Reading a nanobody interface, one mutant at a time

The starting design is a nanobody modelled against an anti-sigma factor antagonist from Actinoplanes, possibly a single domain of that protein. It rests on the target's helices and neighbouring loops, using its framework and all three CDR loops. Every structure and binding effect here is computed, and none is measured in a laboratory.

Target sequence: MRIDTHLVNDGVIRLAVSGELDLGTADLLTDAVGEVLTTARPAEVIIDLAGLSLCDSTGVDALLRARADAAAQAVQLTVINPRGIVRRVLDLTGTLDRLTGVPALL

Starting nanobody: QVQLQESGGGLVQAGGSLRLSCVASGRTEGIAFTVWFRQAPGKERKFVAAIFGRGLIYAESVKGRFTISRDNAKNTVHLQMNSLKPEDTAVYYCHSEEDDFDYDYWGKGTQVTVSS

Here is the predicted structure of the unmutated complex.
Amino acid sequence: MRIDTHLVNDGVIRLAVSGELDLGTADLLTDAVGEVLTTARPAEVIIDLAGLSLCDSTGVDALLRARADAAAQAVQLTVINPRGIVRRVLDLTGTLDRLTGVPALL
Amino acid sequence: QVQLQESGGGLVQAGGSLRLSCVASGRTEGIAFTVWFRQAPGKERKFVAAIFGRGLIYAESVKGRFTISRDNAKNTVHLQMNSLKPEDTAVYYCHSEEDDFDYDYWGKGTQVTVSS
Repeated sequence: MRIDTHLVNDGVIRLAVSGELDLGTADLLTDAVGEVLTTARPAEVIIDLAGLSLCDSTGVDALLRARADAAAQAVQLTVINPRGIVRRVLDLTGTLDRLTGVPALL
Repeated sequence: QVQLQESGGGLVQAGGSLRLSCVASGRTEGIAFTVWFRQAPGKERKFVAAIFGRGLIYAESVKGRFTISRDNAKNTVHLQMNSLKPEDTAVYYCHSEEDDFDYDYWGKGTQVTVSS
């Protein structure tokens, strides 16, 4: 799994994730988010899943943990571009709305 | 076209085990996702577990108790259910989806009843 860090603007960091998010790679995600939170101190983190081909239960837990870690620092974390199997996994586990920021519609 | 047939349901006491099977037949090569759902009387159908490639997903309520697996030689997906609780009582449905999610298939269901 590869994570590419992009400065978008005005305190917004985008982490472009590619490959597979599972037991073997989950810590790579949470560690990368932790690094960004401590070094860049952004107002918002975006996790871009467009390049992600697999996400299992461990991967879902890692995304939820990353969101919780950001929230503990008062940082908004949103997930964008879940596709195919990855999107279906988030839908089946009931996490799609929470992670993609759909709650802003409330 | 794909046909799904569930088996292995039955009556079991709490703490017991059952093994469900879902046998797929027909043009199965396009199937990307196989999912177990369950539906208790008067309740909405709920996700239980799914398998796709080597990925495994479980509902929180069954983690550590249920195991989903696949036997590709027999086009069969299994759900091993251990430490069963009365709350697990439901009709269990096998569901399969194609790669592009244009088509999905449902089995007829198998009843699981867990008594105290």

Numbering runs sequentially along each chain, without an antibody scheme. The binder's F33, V35, F37, F47, F52, I57 and F101 gather around a helical patch formed by the target's I85, R88, V89 and L92. The backbone of the binder's L56 hydrogen-bonds with the backbone of target S57, which also bonds with binder Y58. Salt bridges join binder R54 to target E20 and D22, binder K63 to target D61, and binder E97 to target R88.

Mutations are always in the binder. Each mutant is made from, and compared with, the best design so far, called the parent.

The first mutant combines Y58N in CDR2 with E97I in CDR3. Y58 makes a backbone hydrogen bond to target S57, and E97 pairs with target R88. Is this pair predicted to weaken the interaction?

Result: Yes, the predicted interaction weakens, and no reliable bound arrangement emerges. Isoleucine cannot form a salt bridge and asparagine is much smaller than tyrosine, so either mutation could be responsible.

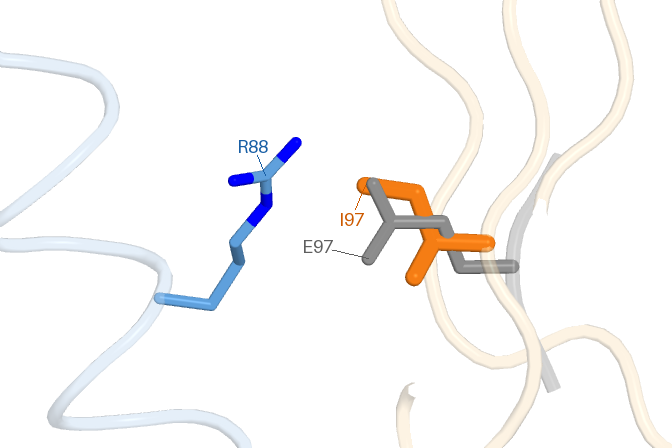
E97I beside target R88, with the old side chain in gray, the new one in orange and target residues in blue. Throughout, dashed lines are the polar contacts of just the one model drawn; only those that persist from model to model count as bonds in the text.

The binder's I57, in CDR2, lies against target V89. Is I57Y expected to improve binding?

Result: No, predicted binding is much worse, and the mutant's placement becomes uncertain. The space beside the target's valine probably suits a compact aliphatic group better than a long ring with a polar tip.

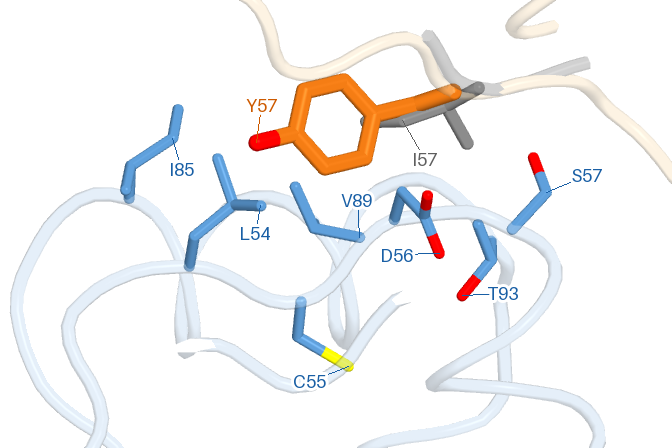
I57Y among target residues including D56, S57, I85 and V89.

L56S and I57W change two CDR2 neighbours, the first sharing a backbone hydrogen bond with target S57 and the second touching target V89. Are they likely to harm binding?

Result: Yes, they are likely harmful, and the complex cannot be modelled with confidence. Tryptophan may fit poorly, as tyrosine seems to, although the serine could also contribute.

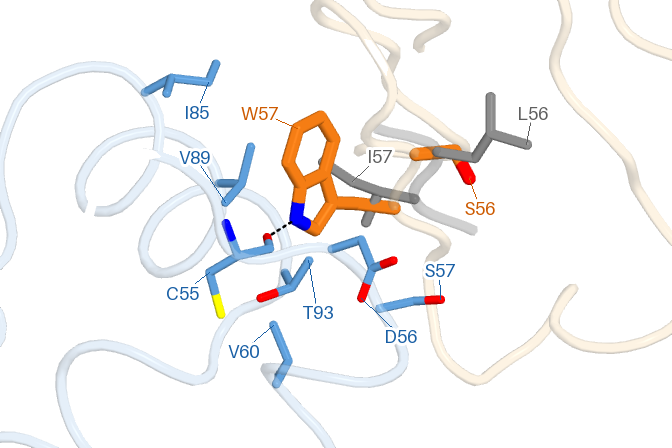
L56S and I57W near target residues including D56, S57 and V89.

The binder's F52, also in CDR2, touches target L54, I85 and V89. Does F52D weaken the modelled interaction?

Result: Yes, the predicted loss is large, with no dependable docking position. Aspartate removes the ring and brings a charge toward three hydrophobic side chains, where shedding its water would probably be costly.

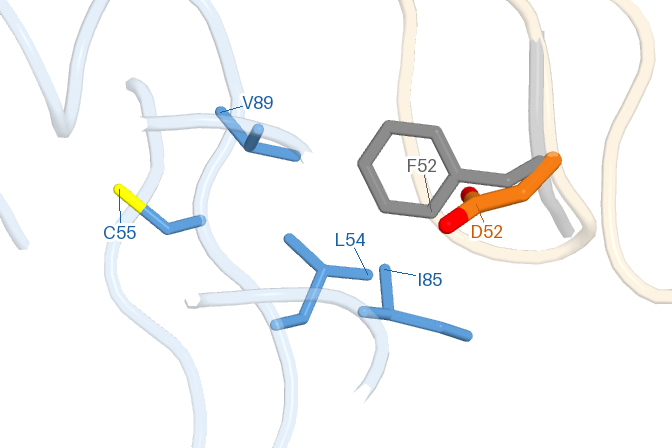
F52D, laid onto the parent's pose, with target L54, C55, I85 and V89.

I57E replaces the CDR2 residue that meets target V89, while H95Y replaces a CDR3 histidine that only grazes target R88. Is this combination predicted to improve binding?

Result: No, it makes predicted binding far worse and leaves the binding geometry unresolved. A carboxylate beside the target's valine is a plausible cause, but the effect of H95Y cannot be separated out.

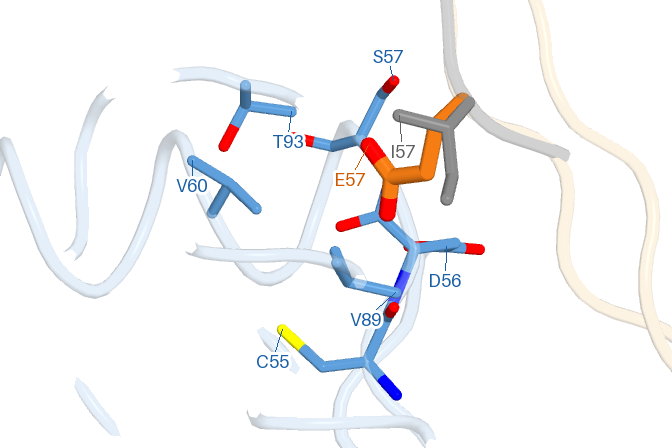
I57E, laid onto the parent's pose, near target residues including D56, S57 and V89.

In CDR3, the binder's F101 leans on target I85 and R88. Is F101R likely to be harmful to binding?

Result: No, it is likely neutral, so the parent stays. The arginine makes no lasting contact with the target, which suggests that the phenylalanine's packing contributes little.

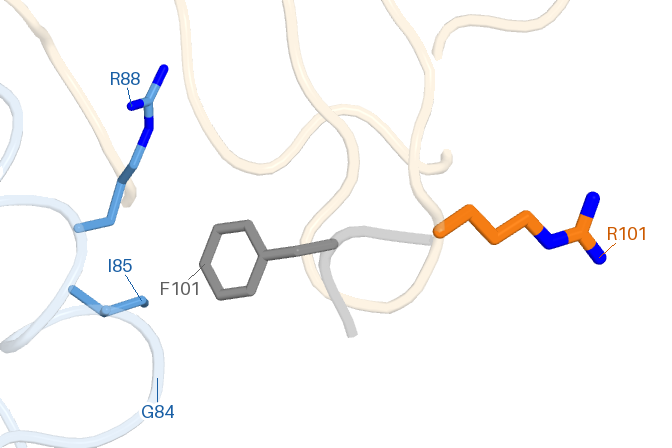
F101R with target G84, I85 and R88.

The binder's V35, in CDR1, sits against target L92. Is V35W expected to weaken the interaction?

Result: Yes, the computed interaction is much weaker, and the mutant finds no convincing place on the target. Binder F33, F37 and F47 already surround the same leucine, so there is probably no room for tryptophan.

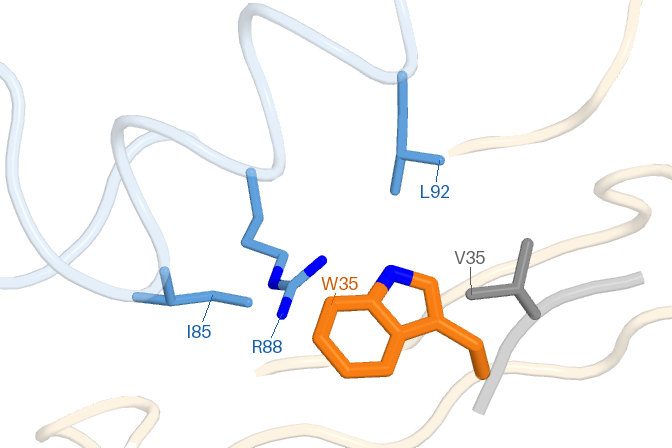
V35W with target I85, R88 and L92.

The binder's G55, in CDR2, just brushes target L54 and D56. Does G55A improve predicted binding?

Result: Yes, by a large margin in the prediction, and this mutant becomes the parent. The alanine packs against target L54, while binder F52 loses contact with target L54 and V89. The added methyl group may fill a small gap, and it may also steady the loop, since alanine is less flexible than glycine.

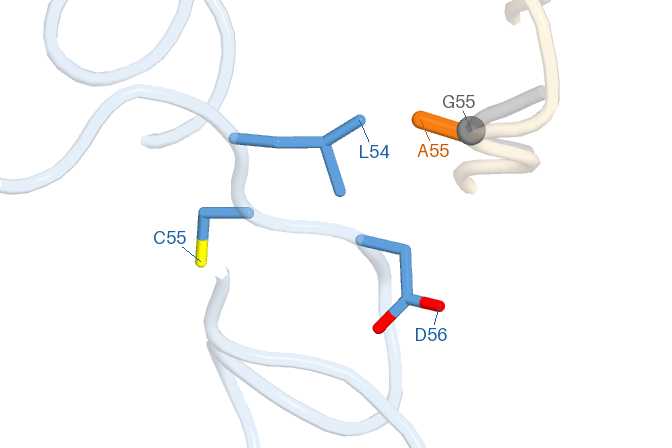
G55A with target L54, C55 and D56.

F33Y adds a hydroxyl to the CDR1 ring that touches target I85, R88 and L92, and E97M replaces the CDR3 glutamate paired with target R88. Is the pair likely to harm binding?

Result: No, it is likely neutral and is not kept. Of those three target residues the tyrosine holds only I85, and the methionine scarcely reaches target R88. Binder F52, however, gains contact with target V89 and L92. That packing may offset the losses, or the salt bridge may matter little.

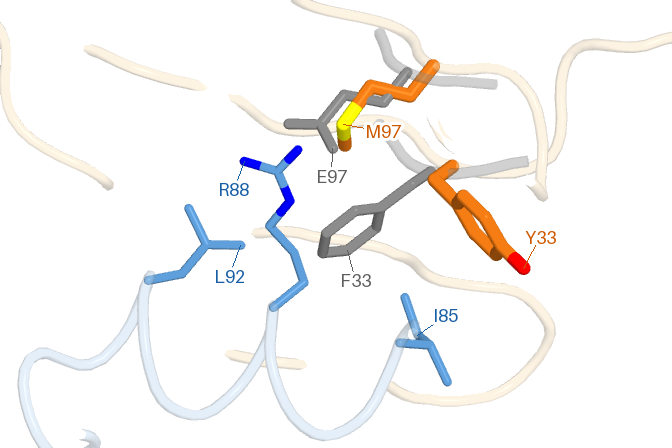
F33Y and E97M with target I85, R88 and L92.

F33V shrinks the same CDR1 residue, which covers target I85, R88 and L92. It comes with R54V, at the CDR2 arginine that bridges to target E20 and D22. Are these mutations predicted to weaken the interaction?

Result: Yes, the predicted weakening is severe. Binder V33 has no stable contact, and binder V54 only skims target L54. Binder F37 loses target L92 and binder F101 loses target I85, though binder F52 picks up target R88. Losing both hydrophobic cover and charge pairing probably explains the drop, in unknown proportions.

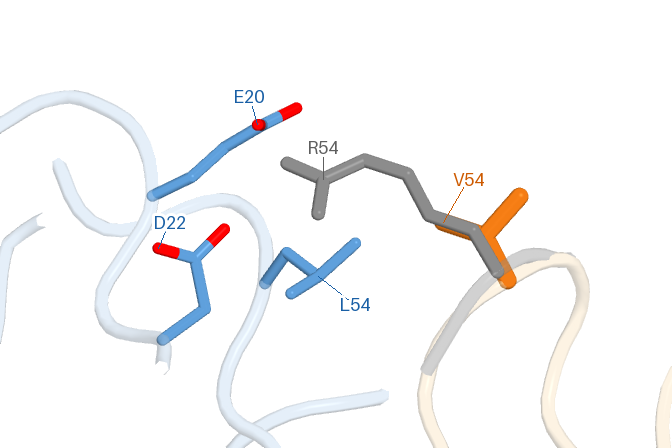
R54V with target E20, D22 and L54.

The parent's A55, in CDR2, rests on target L54. Is A55T expected to improve binding?

Result: No, predicted binding is far worse. The threonine touches both L54 and D56 of the target, but its neighbours suffer. Binder R54 loses its salt bridge to target D22, binder L56 its backbone bond to target S57, and binder I57 its packing on target D56. A branched side chain seems to push the loop out of register, so touching more of the target is no guarantee of a better fit.

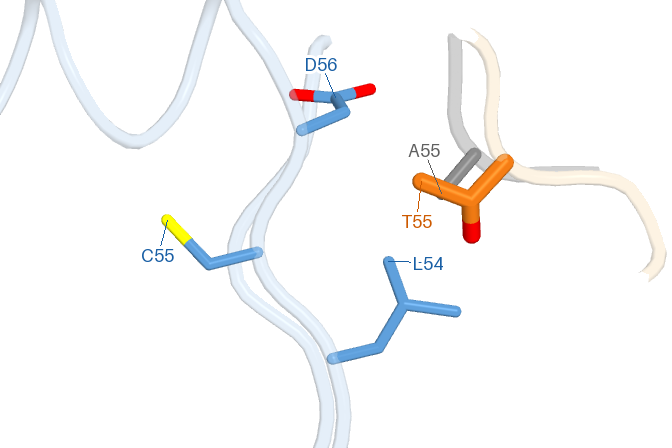
A55T with target L54, C55 and D56.

In the current parent, F101 of CDR3 contacts target G84, I85 and R88. Is F101L likely to be harmful to binding?

Result: No, it is likely neutral, and the parent is unchanged. Like arginine before it, leucine keeps no consistent hold on the target. Two such different replacements suggest that this position is permissive.

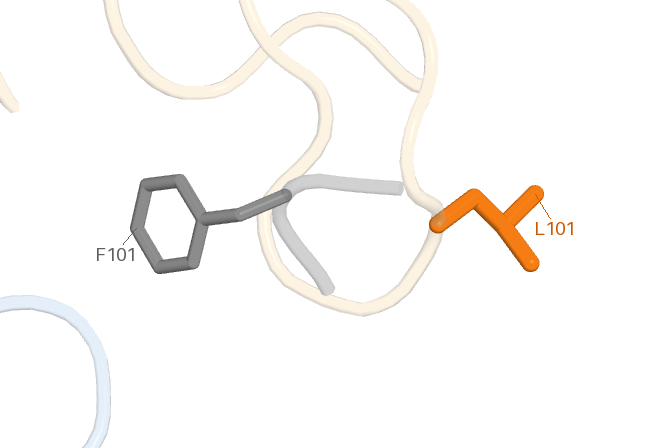
F101L, with the parent laid onto the mutant's pose and no target residue close enough to draw.

T34N alters a CDR1 residue with no regular target contact, and F52Y adds a hydroxyl to the CDR2 ring lying on target I85. Does this pair weaken the modelled interaction?

Result: No, the predicted interaction tightens, and both mutations pass into the new parent. The tyrosine still lies on target I85 and the asparagine still has no regular partner. The contacts do not explain the gain, and neither mutation can be credited alone.

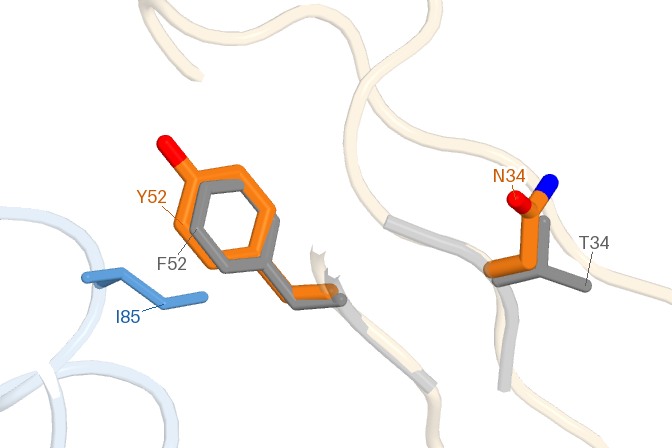
T34N and F52Y with target I85.

The binder's G53, in CDR2, has no persistent contact with the target. Is G53R predicted to improve binding?

Result: No, it is roughly neutral in the prediction, so glycine stays. Yet the arginine forms a salt bridge with target E20, and both it and binder Y52 now pack on target L54. Binder R54 already pairs with that glutamate in the parent, so a second arginine may add little.

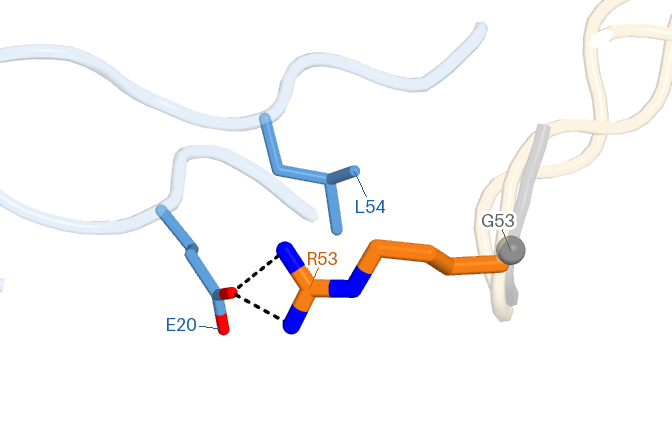
G53R with target E20 and L54.

Y52F takes the hydroxyl back off the ring on target I85, while L56M changes the CDR2 residue whose backbone bonds to target S57. Are they likely to harm binding?

Result: Yes, they are likely harmful. Both positions keep those contacts, but binder R54 no longer packs on target L54. This fits a preference for tyrosine at binder position 52, though the methionine could equally be the cause.

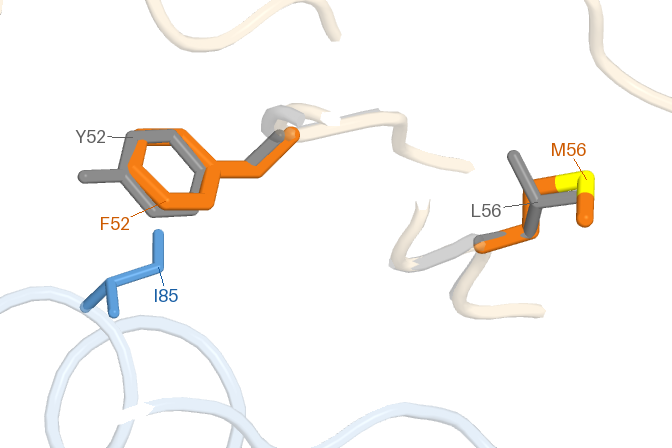
Y52F and L56M with target I85.

F33L, a single mutation in CDR1, replaces the ring that contacts target I85, R88 and L92. Is it expected to weaken the interaction?

Result: No, the computed interaction tightens, and this mutant becomes the parent. The leucine keeps target I85 and R88 and gives up target L92, which binder V35 now contacts again. Binder Y52 also gains target L54. Leucine may let its neighbours settle closer while still reaching the helix, something the shorter valine does not do in the F33V and R54V mutant.

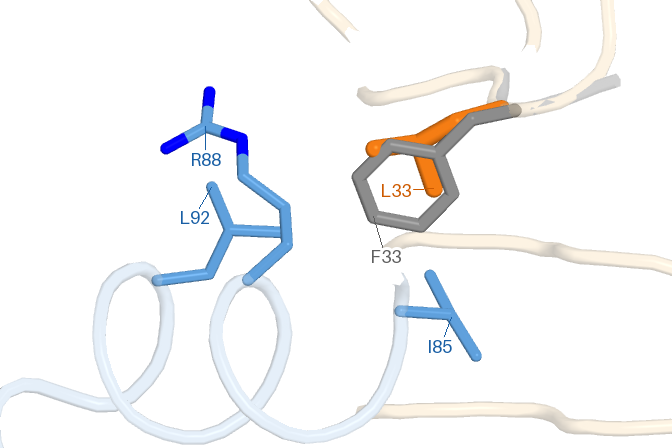
F33L with target I85, R88 and L92.

The binder's L56, in CDR2, meets target S57 through a hydrogen bond between backbones. Does L56D improve predicted binding?

Result: No, the predicted effect is roughly neutral, and leucine is retained. The backbone bond survives, but the new aspartate sits near the like charge of the target's D56. Binder Y52 gains a hydrogen bond to the backbone of target C55 and packing on target V89, while binder L33 loses target I85. These shifts may cancel, and a backbone bond need not depend on the side chain.

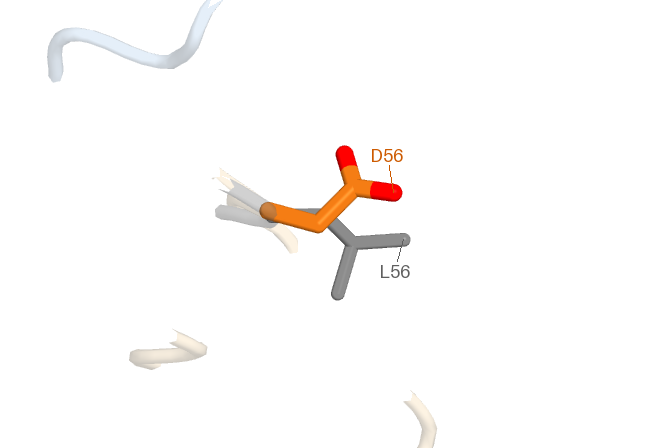
L56D, with no target residue close enough to draw.

D99E and D104G change two CDR3 aspartates, neither in sustained contact with the target. Is the pair likely to be harmful to binding?

Result: No, it is likely beneficial, and both mutations are kept. Neither new residue engages the target steadily, so contacts offer no explanation. A change in loop shape or the removal of one negative charge might contribute.

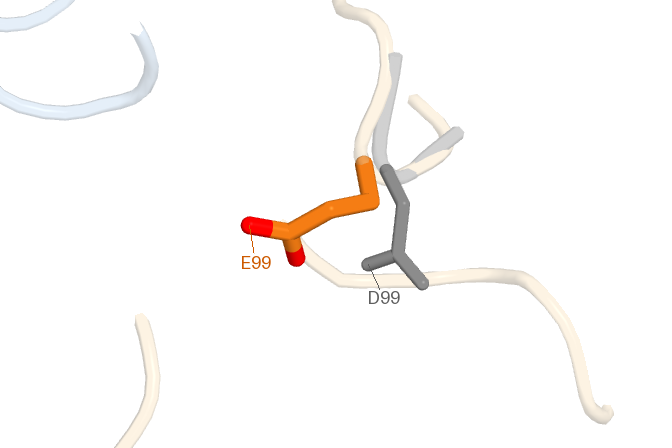
D99E, with no target residue close enough to draw.

That last mutant is the best design overall, carrying F33L, T34N, F52Y, G55A, D99E and D104G. It is predicted to bind far better than the starting design, and its interface is modelled with confidence.

Final nanobody: QVQLQESGGGLVQAGGSLRLSCVASGRTEGIALNVWFRQAPGKERKFVAAIYGRALIYAESVKGRFTISRDNAKNTVHLQMNSLKPEDTAVYYCHSEEEDFDYGYWGKGTQVTVSS

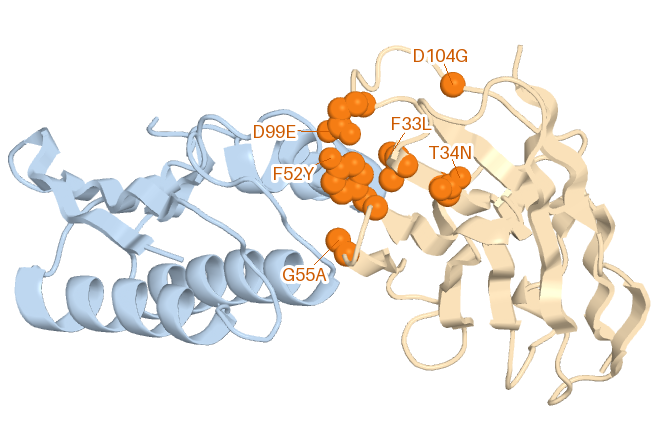
The whole final complex, with the target in pale blue, the binder in pale orange and the side chains that differ from the start as orange spheres.

For this target, the predictions favor hydrophobic side chains of carefully matched size. Target I85 and R88 take leucine at binder position 33, and target L92 is covered by binder V35, F37 and F47. Target L54 and I85 suit an aromatic ring at binder position 52, perhaps best a tyrosine, while target V89 suits binder I57. The clearest single gain comes from alanine at binder position 55, against target L54 and D56, where glycine seems too small and threonine too large.

The favored design also keeps the backbone hydrogen bonds from binder L56 and Y58 to target S57, and the salt bridges from binder R54 to target E20 and D22, binder K63 to target D61, and binder E97 to target R88. The separate worth of these bonds is untested. Binder position 101 appears tolerant, and an extra arginine at binder position 53 brings no clear benefit. The predictions argue against bulky rings at binder positions 35 and 57, against an acid at position 52 and probably 57, and against crowding position 55 at the expense of the surrounding loop's contacts.